Researcher: The target is ferrous iron transport protein A, possibly one domain of it, and the binder is a nanobody.

Target sequence: MAPSLNKIPIGQVCRIKEVTASGILRRRLLDLGFVPGGSVFIVRRAPLGDPTAYLVRGALIALREEEAATIDCRVKEEEDAFC

Starting nanobody: QVQLQESGGGLVQAGSSLRLACAATGSIFGILVMGWYRQAPGKQRGMVAIILNTGEITYADSVKGRFTISRDNAKNTVYLQMNSLKPEDTATYYCHAFVTVTRGGRLEDDPYWGQGTQVTVSS

Modeller: Every structure here is computed, and every change in binding is a forecast, not a laboratory measurement.

Researcher: Start with V99A, in CDR3. How does that mutant compare with the starting design?

Modeller: V99A is predicted to be advantageous, and the mutant becomes the reference. Neither V99 nor A99 has a steady contact with the target, and nearby F98 loses its contact with target V40. The contacts don't explain the gain. (Residues are numbered sequentially along each chain.)

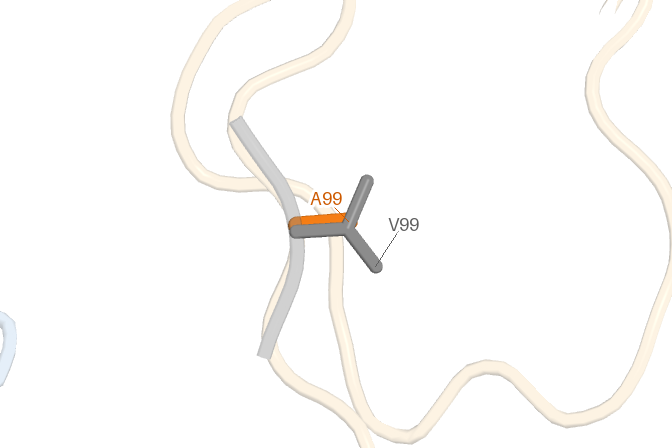
Close-up of V99A, with the old side chain gray and the new one orange; no target residue is close enough to be drawn. Throughout, dashed lines are the polar contacts of just the one model drawn; the description keeps to bonds found in a majority of the models.

Researcher: With A99 in place, what does V33A do in CDR1?

Modeller: It is predicted to be severely damaging, so the reference stays. V33 rests against target F41, and A33 still touches it, but the pose shifts. Nanobody H96 gains contact with F41 while L32 loses G58. Probably the smaller alanine fills less of the greasy space beside F41.

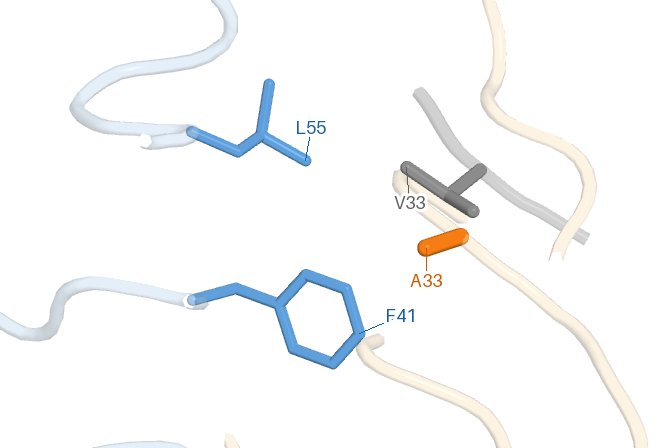
Close-up of V33A beside target residues F41 and L55.

Researcher: And V33A together with two CDR3 replacements, T102R and D109N?

Modeller: This mutant is far inferior by the score, and the reference is unchanged. A33 keeps F41, R102 finds no steady partner, just like T102, and N109 keeps the backbone hydrogen bond to target S39. H96 gains F41 and F98 gains V40. Since V33A alone is already damaging, it likely contributes here; the other two can't be judged separately.

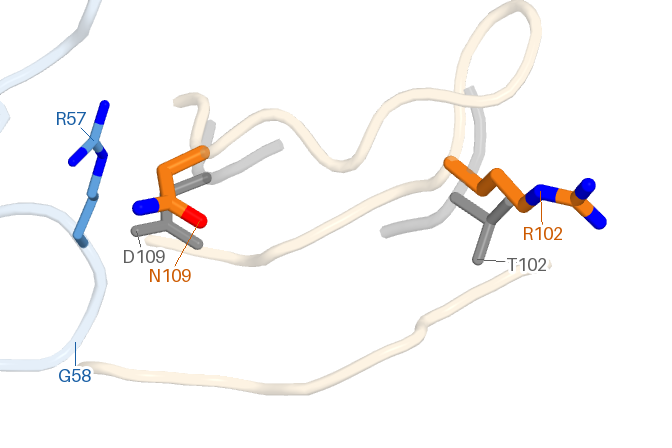
Close-up of D109N and T102R near target residues R57 and G58.

Researcher: Next, one replacement in each CDR: L32A, I50D and P111Q.

Modeller: Together they are predicted to be badly damaging, and the reference holds. In it, L32 touches target L55 and G58, I50 meets F41, and P111 lies against V13. The mutant's predicted pose is too uncertain to read new contacts from. One plausible reason is that all three replacements trim or polarize a greasy surface, but no single one can be blamed.

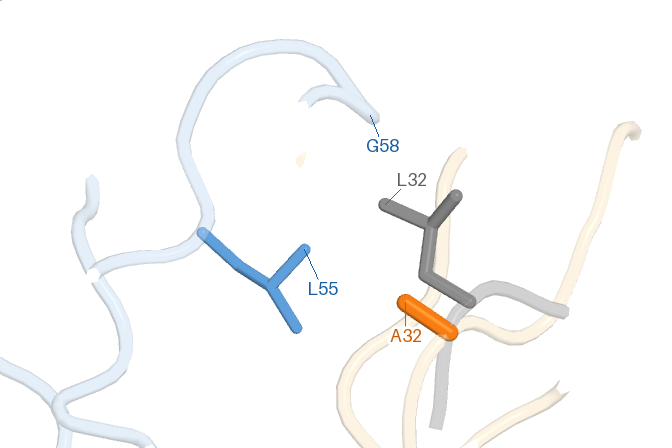
Close-up of L32A near target residues L55 and G58.

Researcher: What about I57T, in CDR2?

Modeller: I57T is superior by the score, so the reference now carries A99 and T57. Neither I57 nor T57 steadily touches the target, and L32 gives up its contact with L55. Nothing in the contacts accounts for the improvement.

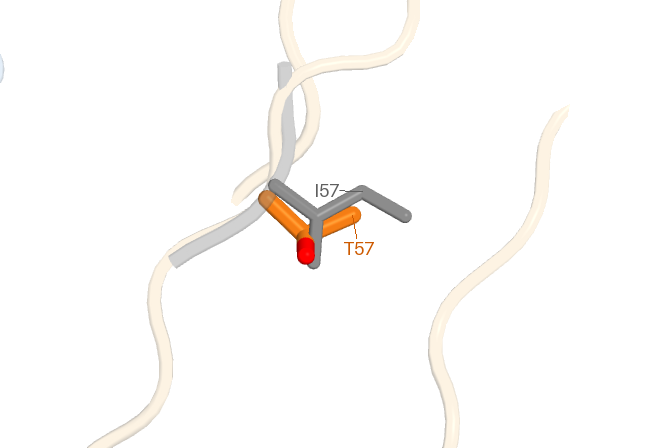
Close-up of I57T; no target residue is close enough to be drawn.

Researcher: On that reference, try V33A with F98Y and E108D, the last two in CDR3.

Modeller: The triple mutant is predicted to be severely damaging and is set aside. A33 stays on F41. F98 touches V13, S39, V40 and F41; Y98 keeps V13 and F41, and adds L55. D108 only grazes R15, S39 and K76. The pose shifts, and D110 trades its salt bridge with target R15 for one with K76. V33A probably accounts for some of the loss, given its result alone; the other two remain unresolved.

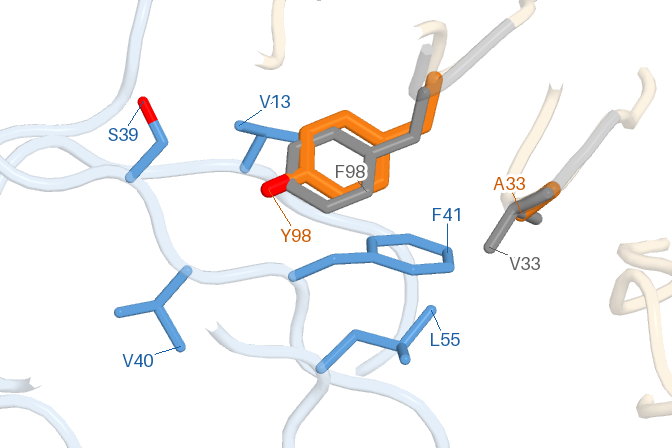
Close-up of F98Y and V33A near target residues V13, S39, V40, F41 and L55.

Researcher: Now I50V, D110Y and P111V, which cover CDR2 and CDR3.

Modeller: By the score this mutant is far inferior, and the reference remains. V50 still meets F41 and V111 still meets V13. D110, however, has a salt bridge with target R15, and Y110 has only fleeting contact with K76 and E79. The backbone hydrogen bond from D109 to S39 also goes. Losing a negative charge opposite R15 may matter, though the three replacements are not separated.

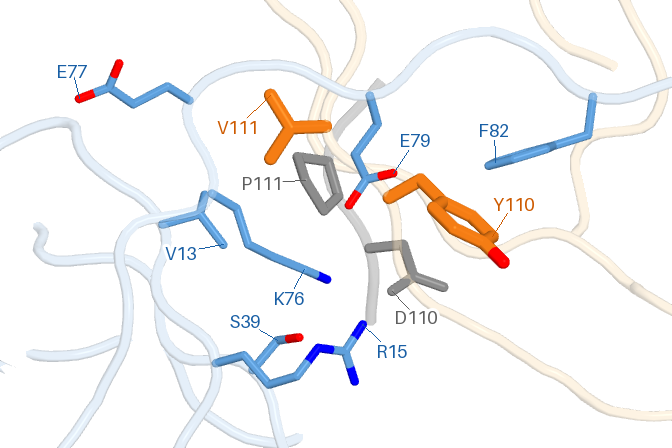
Close-up of P111V and D110Y near target residues V13, R15, S39, K76, E77, E79 and F82.

Researcher: V33I, E56Y and P111M, one per CDR?

Modeller: That combination is predicted to be heavily damaging, so nothing carries forward. The reference has V33 on F41, a salt bridge between E56 and target R44, and P111 on V13. The mutant's pose is not reliable enough to describe. Tyrosine can't replace glutamate's charge opposite R44, which may be part of the problem.

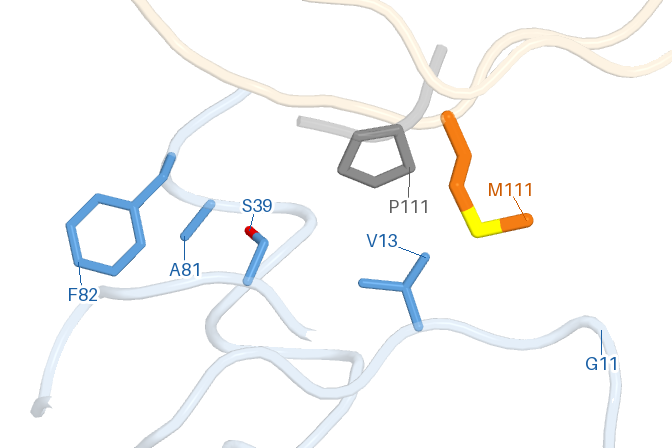
Close-up of P111M near target residues G11, V13, S39, A81 and F82.

Researcher: E108D by itself, then.

Modeller: It is predicted to be tolerated, scoring about level with the reference, which stays as it is. Neither E108 nor D108 holds a steady contact with the target. The replacement preserves the negative charge, which fits a neutral result.

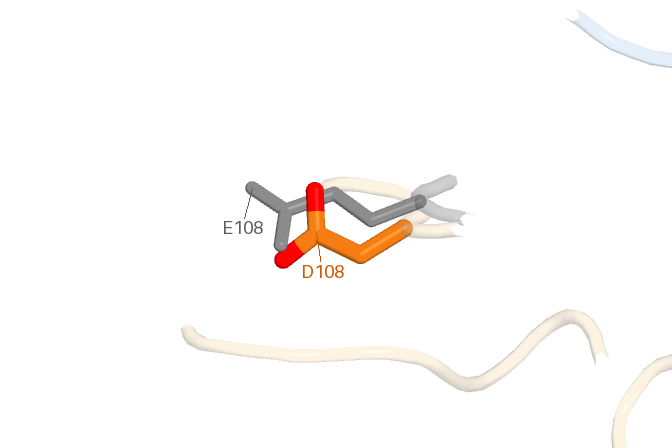
Close-up of E108D; no target residue is close enough to be drawn.

Researcher: And F98S in CDR3, also alone?

Modeller: F98S is predicted to be severely damaging, and the reference keeps F98. That phenylalanine covers target V13, S39, V40 and F41. With S98 the model no longer settles on a dependable pose. A small polar side chain probably can't replace the broad greasy contact of an aromatic ring.

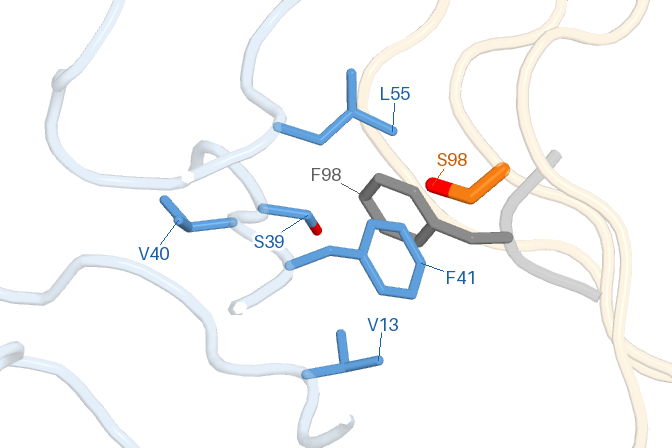
Close-up of F98S near target residues V13, S39, V40, F41 and L55.

Researcher: Does V33A, alone again, look different now that T57 is present?

Modeller: No, it is still far inferior by the score, and V33 stays. A33 again touches F41, and F98 even gains contact with L55. The extra contact doesn't rescue the mutant, and the likeliest reason is again the lost bulk beside F41.

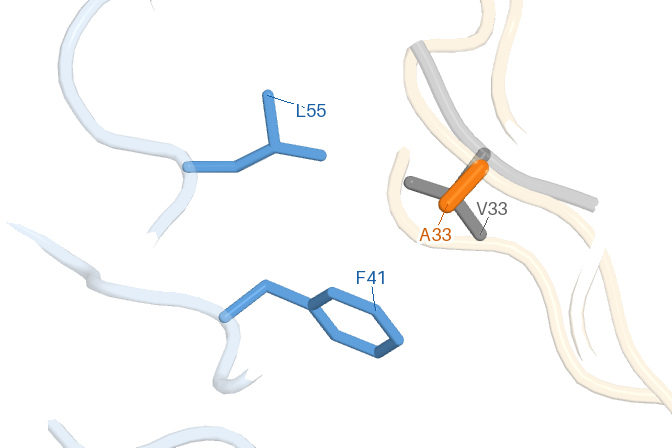
Close-up of V33A near target residues F41 and L55.

Researcher: Go larger instead: V33L and I50W, along with P111E.

Modeller: The mutant is predicted to be strongly damaging, leaving the reference in place. L33 touches F41 and L55, W50 spreads over I10, F41 and V43, and E111 remains on V13. H96 gains F41 and F98 gains L55, yet the pose shifts and L52 loses V43. The added bulk may crowd the site, but the trial doesn't say which replacement does the harm.

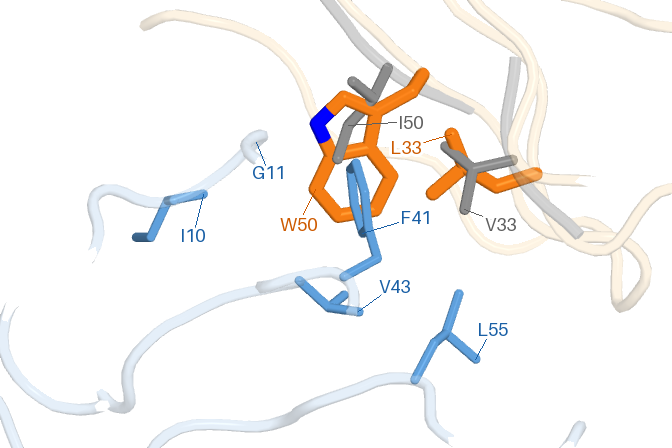
Close-up of I50W and V33L near target residues I10, G11, F41, V43 and L55.

Researcher: D109G, alone in CDR3?

Modeller: Severely damaging, according to the prediction, so D109 stays. Its backbone hydrogen-bonds to S39, and its side chain to the backbone of target R57 and G58. G109 merely brushes S39, although L32 regains L55. Glycine has no side chain with which to make those lost bonds, a likely cause of the drop.

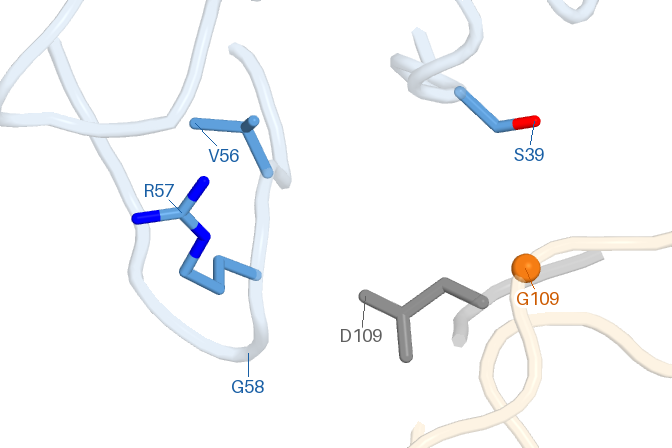
Close-up of D109G near target residues S39, V56, R57 and G58.

Researcher: Three CDR3 replacements together: F98Y, E108D and P111E.

Modeller: This mutant is superior by the score and becomes the new reference. Y98 keeps V13, S39 and F41, gives up V40, and adds hydrogen bonds to S39, including one to its backbone. D108 now forms a salt bridge with target R15, and E111 still lies against V13. The pose shifts, H96 gains F41, and the backbone of D109 gains a hydrogen bond to R15. Tyrosine's ring and hydroxyl plausibly suit this spot, but E108D alone is neutral and the other two are untested alone, so the credit belongs to the set.

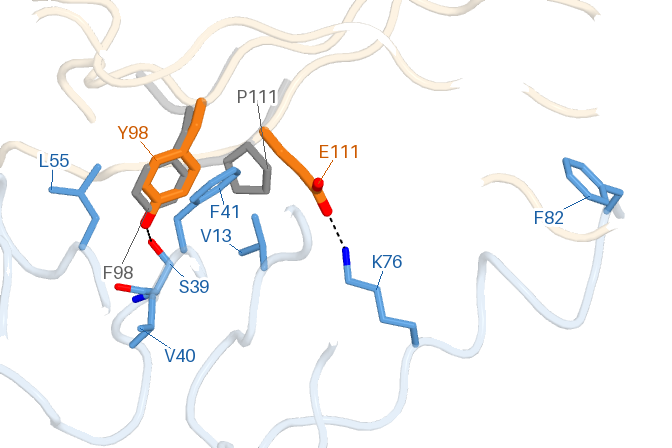
Close-up of F98Y and P111E near target residues V13, S39, V40, F41, L55, K76 and F82.

Researcher: With those three carried forward, consider L52F in CDR2.

Modeller: L52F is predicted to be very damaging, and the reference keeps L52. F52 holds V43 and adds F41. Elsewhere, L32 loses G58, Y98 loses one hydrogen bond to S39, and the D109 backbone loses R15. The larger ring probably disturbs its surroundings more than its new contact repays.

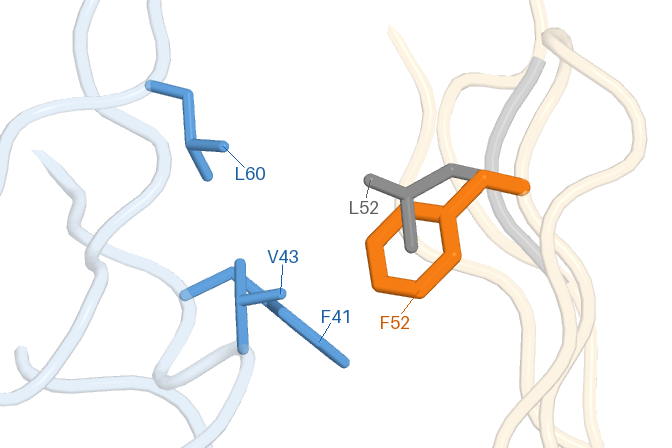
Close-up of L52F near target residues F41, V43 and L60.

Researcher: V33I on its own?

Modeller: It is inferior by the score, clearly though not drastically, so V33 remains. I33 touches F41 and also L55, and T58 gains a hydrogen bond to the backbone of V43, but L32 loses G58. Even one extra carbon seems to be more than this position favors.

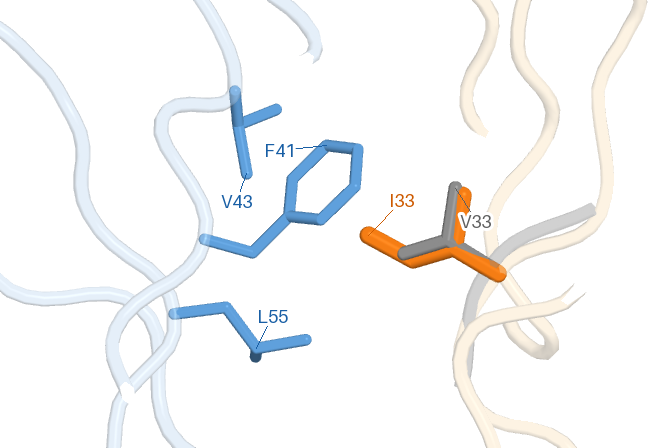
Close-up of V33I near target residues F41, V43 and L55.

Researcher: Then L32I, V33P and Y98L together.

Modeller: The prediction is heavily damaging, and the reference stands. I32 swaps G58 for L55, and P33 touches F41 and L55. Y98 loses its hydrogen bonds to S39, since L98 only skims V13 and F41, and H96 lets go of F41. Leucine lacks both the ring and the hydroxyl, a likely contributor, though the replacements aren't separated.

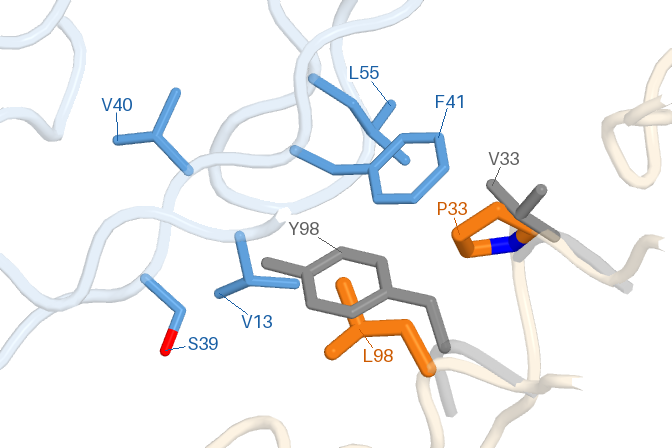
Close-up of Y98L and V33P near target residues V13, S39, V40, F41 and L55.

Researcher: And E56D, Y98E and D110G?

Modeller: These are predicted to be severely damaging together, and the reference is kept. It has E56 paired with R44, Y98 on V13, S39 and F41, and D110 paired with R15. No trustworthy pose emerges for the mutant. Losing the aromatic ring at 98 and the charge at 110 could both hurt, but their shares are unknown.

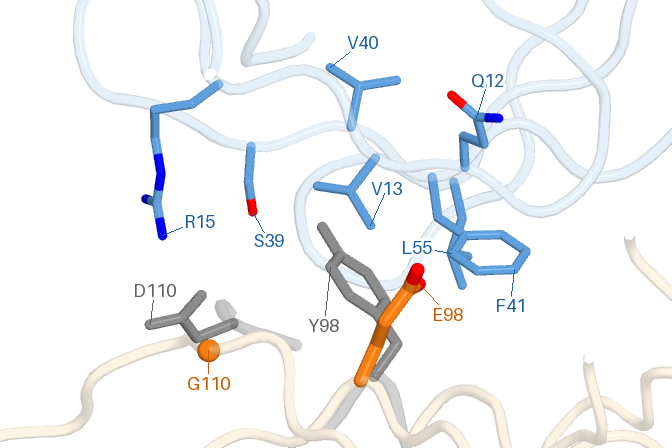
Close-up of Y98E and D110G, with the mutant laid onto the earlier design's pose, near target residues Q12, V13, R15, S39, V40, F41 and L55.

Researcher: Which design finishes best?

Modeller: The one carrying V99A, I57T, F98Y, E108D and P111E, predicted to be far superior to the start.

Final nanobody: QVQLQESGGGLVQAGSSLRLACAATGSIFGILVMGWYRQAPGKQRGMVAIILNTGETTYADSVKGRFTISRDNAKNTVYLQMNSLKPEDTATYYCHAYATVTRGGRLDDDEYWGQGTQVTVSS

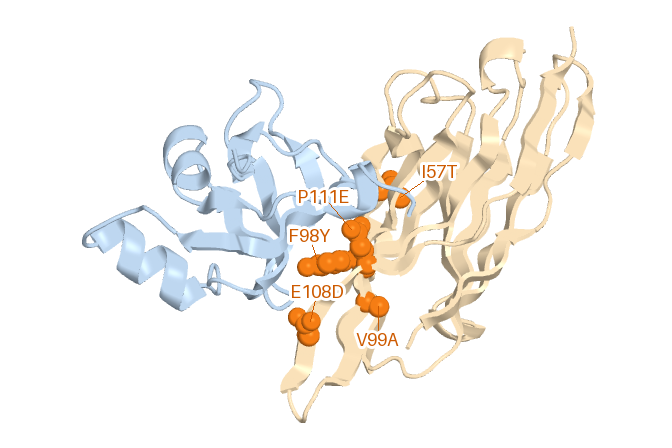
The whole final complex, with the target pale blue, the nanobody pale orange and the side chains that differ from the start shown as orange spheres.

Researcher: So what does this target want from a binder?

Modeller: The predictions favor a greasy center around target F41, V43 and V13, flanked by negative charge. Position 33 is the best tested: valine is preferred, with alanine and isoleucine both inferior alone. L52 should stay, since phenylalanine is damaging there. At 98 the predictions favor an aromatic side chain: serine alone is damaging, and tyrosine succeeds as part of a set, where it also bonds to S39.

Researcher: And the charged edge?

Modeller: Keep D109, whose replacement by glycine is damaging. Acids at 56 and 110 face target R44 and R15, so keeping them is sensible, but their replacements are tested only in combinations. D108 pairs with R15 in the final design, though E108D alone is neutral. Position 111 accepts glutamate within the successful set. L32 and I50 look worth keeping greasy, with the same doubt about combinations. Nanobody R103 sits near R15 with like charge, a possible weak point that remains untested. Above all, avoid judging by contact count: several mutants gain contacts and still score worse, while V99A and I57T help without touching the target.